Antibody Fv design against a bacterial DeoR family transcriptional regulator

The target is a bacterial DeoR family transcriptional regulator, or possibly one domain of it: MRENRSCVGEAAATLLRGLMIDQAFISASSWSVRGISTPAEDKVTVKRAVASASRQKILVCDATKYGQVATWLALPLAEFNQIVTDDGLPESAIRALAKVDISLLMAKK

The starting Fv, numbered sequentially along each chain, is: VH: QVQLQQSGAELVRPGTSVKVSCKASGYDVKFSNIEWIKQRPGQGLEWIGVIYFYDGDTNYNEKFRVKATLTADKSSSTAYMQLSSLTSDDSAVYFCARLREGYWGQGTLVTVSA VL: DIVMTQAAPSVPVTPGESVSISCRSSKSVRYEFGSNFLFWFLQRPGQSPQVLIYRAKFRHSGVPDRFSGSGSGTAFTLRISRVEAEDVGVYYCMQDLEYPLTFGSGTRLEIK

In silico complex, binder last:
């Protein structure tokens, strides 16, 4: 019997819901001012569980993935306390992100 | 250390204007904002609005849209609130804050006296 | 506008006892699949407000563990165990889900 990705994700999420995490670094393969998305359904459940258990949530993301949307919307951007990305964001993205009350760190490549 | 230092108390006449300053230090203000809060003596807290240092954009509580004008000077790391057409209802302590980070200025008492 | 209601204007307490302070919102402050956008502040006499709890349940840095937040959606509780004299002041809830940001009317904690 083949293991379902949703079953694996729910098991991990259940364990995470019992925790209190000080800081979580959450990755994204697709992100925008609306939030982060992923092609993997089981990652959605785990990302939401990590976020729910965490005092501080830091989005770590590639600027080249900004504006992309994948199948599964995982978390709204407002859930995060900080965004860490590189210096590849266009000015329009920087302007939009500056208004969502989230600390933005742009590291040089 | 992050600090928000507000300008001193003001005693002003009805019908005039007053400008309160909020100088931020201990961090880079470029992608940050300042929120303003009113508290009349012995009363609760009212959110006035927010100003963003990056582009000077604002969002106001509609109750204060005519009363208050928020501005910011990125080069001096200072936010300003101007209150116009003052009446006794404007007598209050006014706070500037970084609400999400939990940093508050010390408050500026404005007294409108005939 | 989201109306924040703190039904009790004051709560008396004996030092060492526990107390709960309630807050209700006129609409859910829970963002879809996410956190409750709810703060608790304490304002001690003559001082600026200070953050106690953010996202309804997380203690801000330096806040003692005798303060805890709970609730979801439209109903929230701040619990203070083993109340100390320094805990006197006014407690405010606030929503930061949408503009305008709105505060509850405050609940004064009084030593009896």
């Amino acid at each position: 019997m083949r293991e379902n990705r949703s079953c694996v994700g729910e098991a991990a999420a259940t364990l995470l819901r019992g925790l209190m995490i000080d800081q979580a670094f959450i990755s994204a393969s697709s992100w925008s001012v609306r939030g982060i998305s992923t092609p993997a359904e089981d990652k959605v459940t785990v990302k939401r569980a990590v976020a729910s258990a965490s005092r501080q949530k830091i989005l770590v993301c590639d600027a080249t993935k900004y504006g992309q949307v994948a199948t599964w919307l995982a978390l709204p951007l407002a859930e995060f306390n900080q965004i860490v990305t590189d210096d590849g964001l266009p000015e329009s993205a920087i302007r939009a992100l500056a208004k969502v009350d989230i600390s933005l760190l742009m590291a040089k490549k | 250390q992050v600090q928000l230092q507000q300008s001193g108390a003001e005693l002003v006449r009805p019908g005039t204007s007053v400008k309160v300053s909020c100088k931020a230090s201990g961090y880079d203000v470029k992608f940050s904002n300042i929120e303003w809060i009113k508290q009349r003596p012995g009363q609760g807290l009212e959110w006035i609005g927010v100003i963003y240092f990056y582009d000077g954009d604002t969002n106001y509580n509609e109750k204060f849209r005519v009363k208050a004008t928020l501005t910011a000077d990125k080069s001096s790391s200072t936010a300003y609130m101007q209150l116009s057409s003052l009446t006794s209802d404007d007598s209050a302590v006014y706070f500037c804050a970084r609400l999400r980070e939990g940093y508050w200025g010390q408050g500026t008492l404005v007294t409108v006296s005939a | 506008d989201i109306v924040m209601t703190q039904a009790a204007p004051s709560v008396p307490v004996t030092p060492g006892e526990s107390v709960s302070i309630s807050c209700r919102s006129s609409k859910s402050v829970r963002y879809e699949f996410g956190s409750n956008f709810l703060f608790w502040f304490l304002q001690r006499p003559g001082q600026s407000p200070q953050v106690l709890i953010y996202r309804a349940k997380f203690r801000h840095s330096g806040v003692p563990d005798r303060f805890s937040g709970s609730g979801s959606g439209t109903a929230f509780t701040l619990r203070i165990s083993r109340v100390e004299a320094e805990d006197v002041g006014v407690y405010y809830c606030m929503q930061d889900l949408e503009y305008p940001l709105t505060f509850g009317s405050g609940t004064r904690l009084e030593i009896k």

All structures and binding effects described here are computed estimates that only experiment could confirm.

1. The first mutant is L:Tyr54Phe, in the light-chain framework (H: and L: mark the heavy and light chains, and unprefixed residues belong to the target). The tyrosine lies against Arg55 and hydrogen bonds to its backbone and to Gln56. The mutant is a better predicted binder than the starting design and becomes the running best. Phenylalanine keeps the packing on Arg55 but gives up both hydrogen bonds. The ring appears to be the useful part, perhaps because the hydroxyl's bonds do not repay the cost of removing it from water.

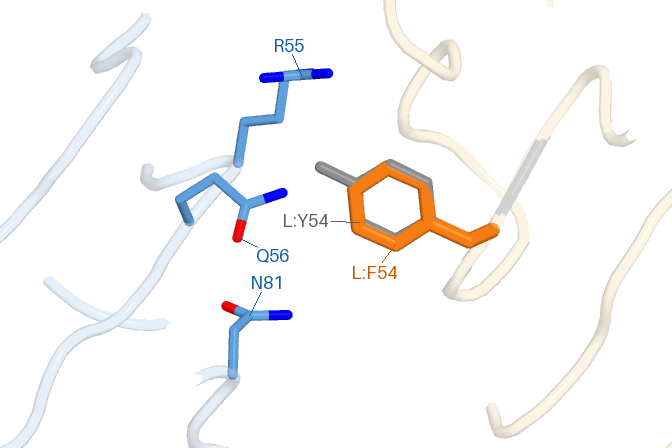
L:Tyr54Phe beside Arg55, Gln56 and Asn81, with the old side chain in gray, the new one in orange and target residues in blue. Throughout, dashed lines are the polar contacts of just the one model drawn; the text counts only contacts that most of the models share.

2. L:Phe58Trp enlarges a CDR-L2 ring that, in the running best, rests on Ser54 and Arg55. Predicted binding improves, and the substitution is carried forward. Tryptophan retains both contacts and also reaches Ala53. Its broader indole probably covers more of this stretch, where a helix gives way to a loop.

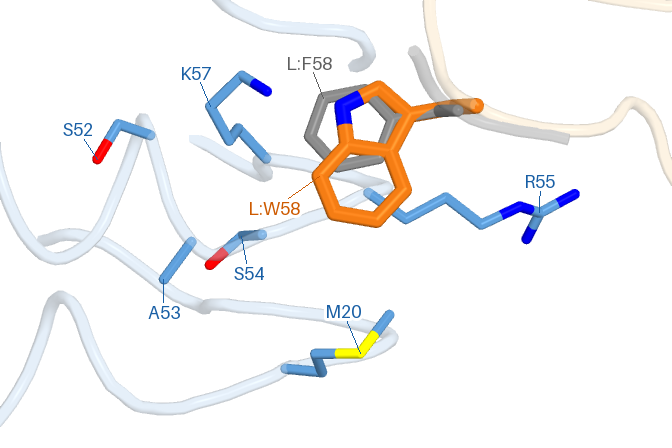
L:Phe58Trp with Met20, Ser52, Ala53, Ser54, Arg55 and Lys57 of the target.

3. L:Gly34Leu/L:Leu101Tyr changes two loops at once. The CDR-L1 glycine only grazes Glu79, and the CDR-L3 leucine has no consistent contact with the target. This mutant is a better predicted binder, so both substitutions join the running best. L:Leu34 packs against Pro76 and Glu79, L:Tyr101 hydrogen bonds to Asp101, and H:Arg100 gains a hydrogen bond to the Asp101 backbone. Meanwhile L:Glu32 loses a salt bridge with Arg34, and L:Phe33 leaves Arg48. The added packing and hydrogen bonds plausibly outweigh these losses, but the gain cannot be assigned to either substitution alone.

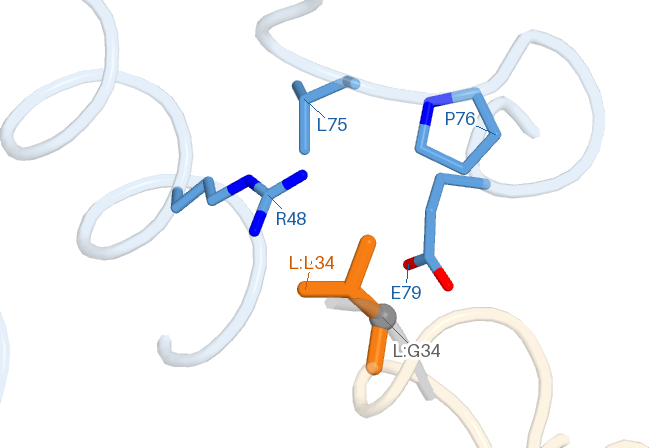
L:Gly34Leu with Arg48, Leu75, Pro76 and Glu79 of the target.

4. L:Phe54Tyr returns a hydroxyl to the framework ring that packs on Arg55. The result is a poorer predicted binder, and phenylalanine stays. Tyrosine again bonds to Gln56 and the Arg55 backbone, while a hydrogen bond from L:Ser61 to Arg55 disappears. In two backgrounds, then, the plain ring is preferred, which suggests that these extra hydrogen bonds cost more than they return.

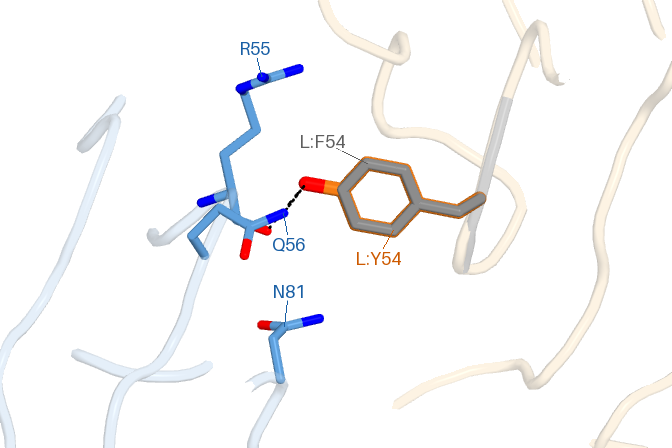
L:Phe54Tyr with Arg55, Gln56 and Asn81 of the target.

5. H:Asn33Asp/L:Ser35Gly alters two polar contacts. The CDR-H1 asparagine hydrogen bonds to Asp101, and the CDR-L1 serine bonds to Glu79 through both its side chain and its backbone. The mutant is a far poorer predicted binder and is discarded. No reliable bound structure emerges, so its contacts cannot be read. Aspartate would bring a negative charge up to Asp101, and glycine would remove a hydroxyl and loosen the loop. Either or both could be responsible.

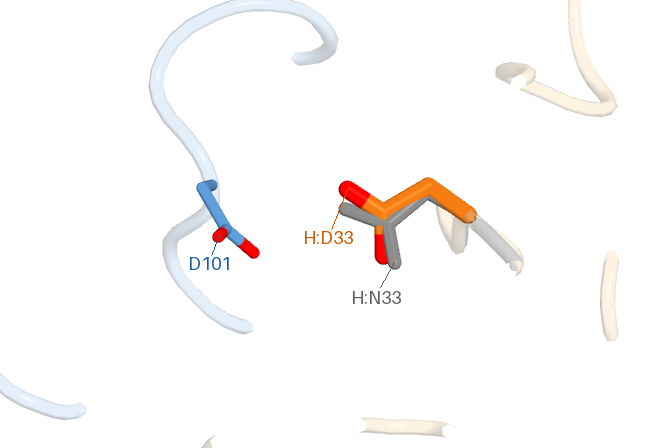
H:Asn33Asp near Asp101 of the target, with the mutant laid onto the earlier design's pose.

6. H:Tyr54Asn shortens a CDR-H2 residue that hydrogen bonds to Glu91 and lies across Glu91, Ile94 and Arg95 on a target helix. Predicted binding weakens, so the tyrosine is retained. Asparagine merely brushes Ile94 and Arg95 and makes no bond to Glu91. It seems too small to supply either the ring's packing surface or the hydroxyl's reach.

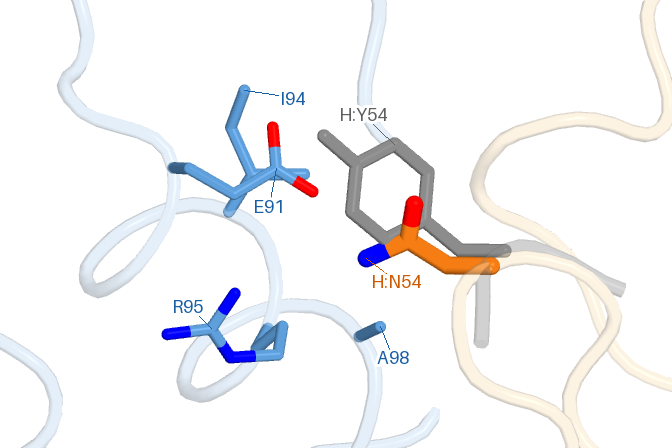
H:Tyr54Asn with Glu91, Ile94, Arg95 and Ala98 of the target.

7. H:Asn33Glu replaces the amide that hydrogen bonds to Asp101 with a longer, acidic side chain. This is a poorer predicted binder than the running best and is not kept. The glutamate touches Asp101, but the hydrogen bond is gone and two negative charges now sit close together. Elsewhere H:Asp55 gains a salt bridge with Arg95, and L:Ser61 loses its bond to Arg55. Exchanging a hydrogen bond donor for a repelling charge is the likely cause, and it may also have contributed in mutant 5.

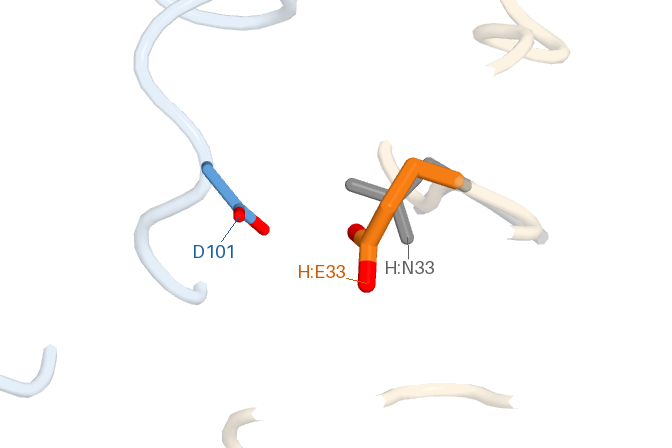
H:Asn33Glu beside Asp101 of the target.

8. L:Ser35Leu puts a branched hydrocarbon in place of the serine that bonds twice to Glu79. The mutant is a far poorer predicted binder, and the running best stands. Leucine packs on Ala78 and Glu79, but neither hydrogen bond survives. L:Leu34 loses Pro76 and Glu79, and L:Arg55 loses its salt bridge with Glu79, while L:Phe33 picks up Arg48, Leu75 and Pro76. The bulkier residue apparently displaces the loop and breaks up the polar network around Glu79, which the new packing does not make good.

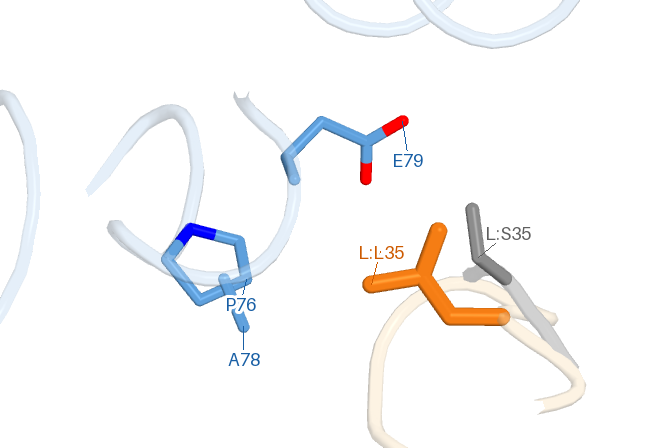
L:Ser35Leu with Pro76, Ala78 and Glu79 of the target.

9. L:Ser35Arg exchanges the same serine, with its two bonds to Glu79, for a long, positively charged residue. Predicted binding falls sharply, and serine is kept. The complex cannot be modelled with confidence, so no new contacts can be assigned. Although arginine could in principle pair with Glu79, this result and that of leucine suggest a site with room only for a small hydrogen-bonding side chain.

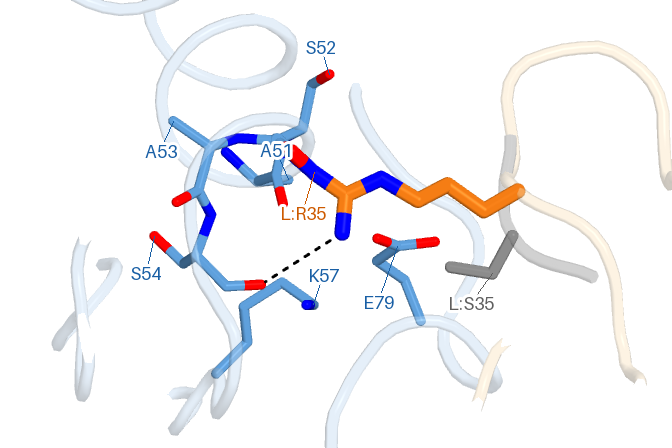
L:Ser35Arg with Ala51, Ser52, Ala53, Ser54, Lys57 and Glu79 of the target.

10. H:Asp55Leu removes a charge from CDR-H2. The aspartate formed salt bridges with Arg95 and Lys99 in the starting design, but in the running best it scarcely touches them. The mutant is a better predicted binder and becomes the new running best. Leucine packs against Arg95, and H:Tyr52 trades contact with Ala98 for Val100. H:Tyr54 loses its packing on Glu91, and H:Asp57 loses its salt bridge with Lys99. Arginine has a hydrocarbon stem as well as a charged tip, and nonpolar contact with that stem may be worth more than a loosely held ion pair.

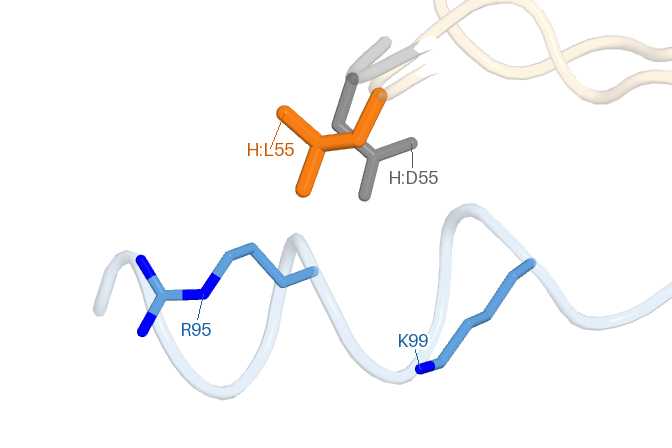
H:Asp55Leu with Arg95 and Lys99 of the target.

11. H:Asn33Gln/L:Tyr31Leu lengthens the amide that bonds to Asp101 and replaces a CDR-L1 ring that rests on Pro76 and Ala78. Predicted binding is essentially unchanged, and neither substitution is adopted. Glutamine preserves the hydrogen bond, leucine keeps Pro76 but not Ala78, and L:Glu32 gains a salt bridge with Arg48. Both substitutions may be harmless, although a double mutant cannot exclude effects that cancel.

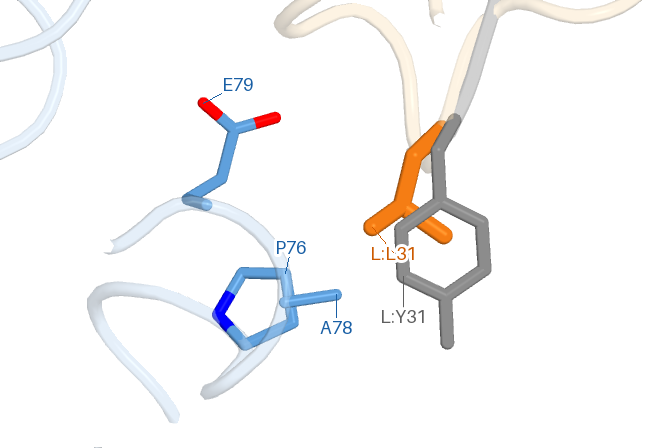
L:Tyr31Leu with Pro76, Ala78 and Glu79 of the target.

12. H:Asn33Gln is now made alone, at the residue that hydrogen bonds to Asp101. The mutant is neither a better nor a poorer predicted binder, so asparagine remains. Glutamine makes the same bond, and H:Tyr54 regains its packing on Glu91. Since glutamine is tolerated and the similarly sized glutamate is not, a neutral donor seems to matter more here than side-chain length.

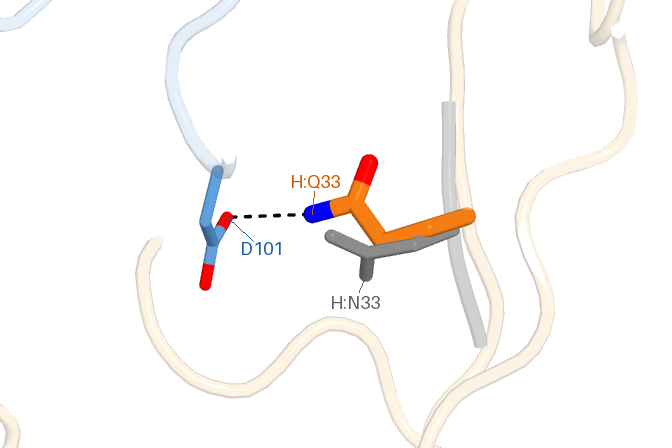
H:Asn33Gln beside Asp101 of the target.

13. H:Tyr54Arg/L:Phe54Tyr changes a ring in each chain. The heavy-chain tyrosine bonds to Glu91 and covers Ile94, Arg95 and Ala98, while the light-chain phenylalanine lies on Arg55. A far poorer predicted binder results, and both substitutions are dropped. The model finds no dependable binding mode. L:Phe54Tyr was already unfavorable alone in mutant 4, and arginine may add to the harm by removing a ring and placing positive charge near Arg95, but their shares cannot be separated.

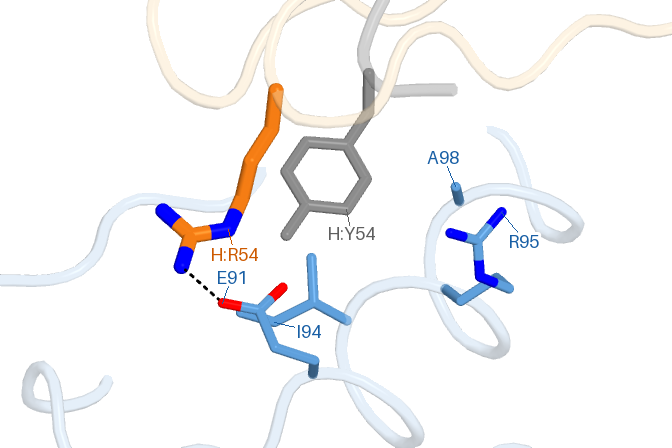
H:Tyr54Arg with Glu91, Ile94, Arg95 and Ala98 of the target.

14. H:Asn33Gln/L:Phe33Gly pairs the longer amide at the Asp101 contact with removal of a CDR-L1 ring that has no stable hold on the target in the running best. The mutant is a comparable predicted binder and is not carried forward. Glutamine again bonds to Asp101, and glycine makes no lasting contact. Because H:Asn33Gln alone makes little difference, the ring of L:Phe33 appears dispensable in this background.

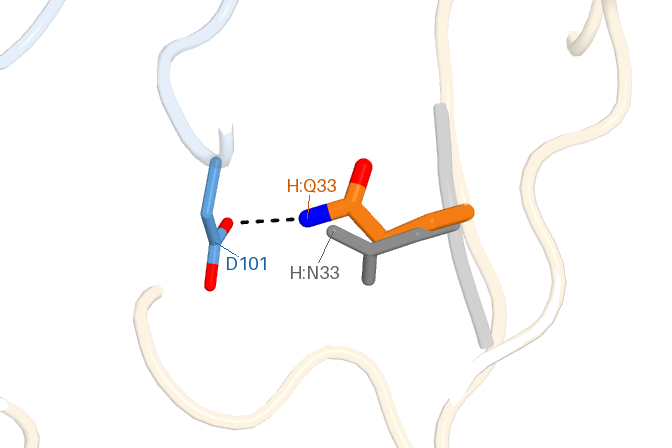
H:Asn33Gln, one of this mutant's two substitutions, beside Asp101 of the target.

15. L:Tyr31Leu, on its own, replaces the ring that packs on Pro76 and Ala78. Predicted binding stays about level, and the running best keeps its tyrosine. Leucine holds Pro76 and lets go of Ala78. As in mutant 11, a moderate nonpolar contact with the proline seems sufficient.

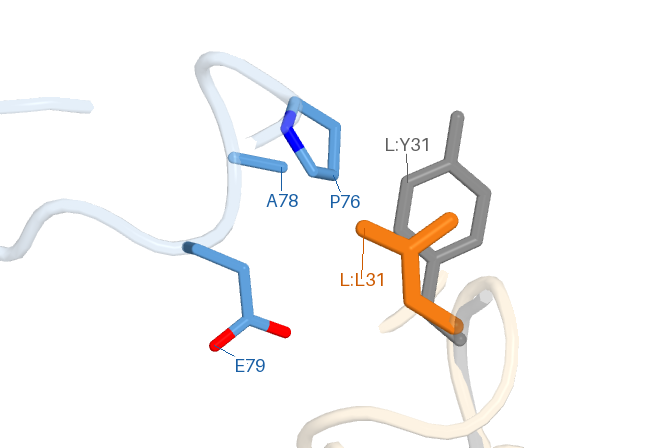
L:Tyr31Leu with Pro76, Ala78 and Glu79 of the target.

The best design overall is mutant 10, which carries H:Asp55Leu/L:Gly34Leu/L:Tyr54Phe/L:Phe58Trp/L:Leu101Tyr. It is a far better predicted binder than the starting design, and its interface is modelled with confidence.

Its sequence is: VH: QVQLQQSGAELVRPGTSVKVSCKASGYDVKFSNIEWIKQRPGQGLEWIGVIYFYLGDTNYNEKFRVKATLTADKSSSTAYMQLSSLTSDDSAVYFCARLREGYWGQGTLVTVSA VL: DIVMTQAAPSVPVTPGESVSISCRSSKSVRYEFLSNFLFWFLQRPGQSPQVLIFRAKWRHSGVPDRFSGSGSGTAFTLRISRVEAEDVGVYYCMQDLEYPYTFGSGTRLEIK

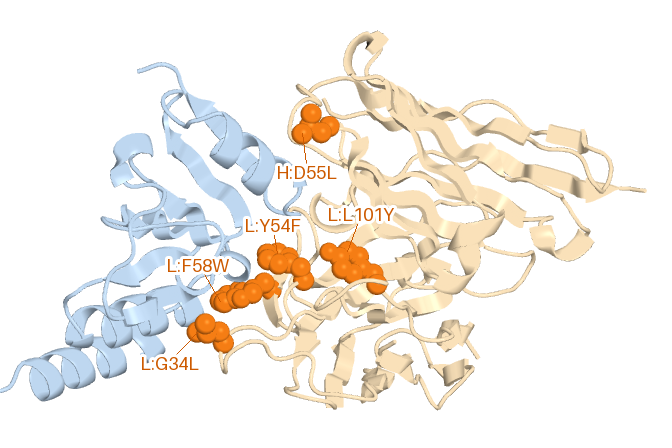
The final complex, with the target in pale blue, the Fv in pale orange and the side chains that differ from the start as orange spheres.

Against this target, the predictions favor nonpolar packing around a few well-placed polar contacts. At Ala53 to Arg55 they prefer a plain phenyl ring at L:54 and the broad indole of L:Trp58. On the helix from Glu91 to Lys99 they favor H:Tyr54, which both packs and hydrogen bonds, and leucine over aspartate at H:55. Near Pro76, either tyrosine or leucine serves at L:31, and the ring at L:33 appears optional.

Two acidic target residues hold the main polar contacts. At Glu79 the predictions favor the small hydroxyl of L:Ser35, supported by a salt bridge from L:Arg55. At Asp101 they favor a neutral amide at H:33, alongside H:Arg100. L:Leu34 and L:Tyr101 add contacts at these two sites, though they are supported only as a pair. The changes to avoid, by prediction, are bulk at L:35, negative charge at H:33, a hydroxyl on the L:54 ring and a short side chain in place of H:Tyr54.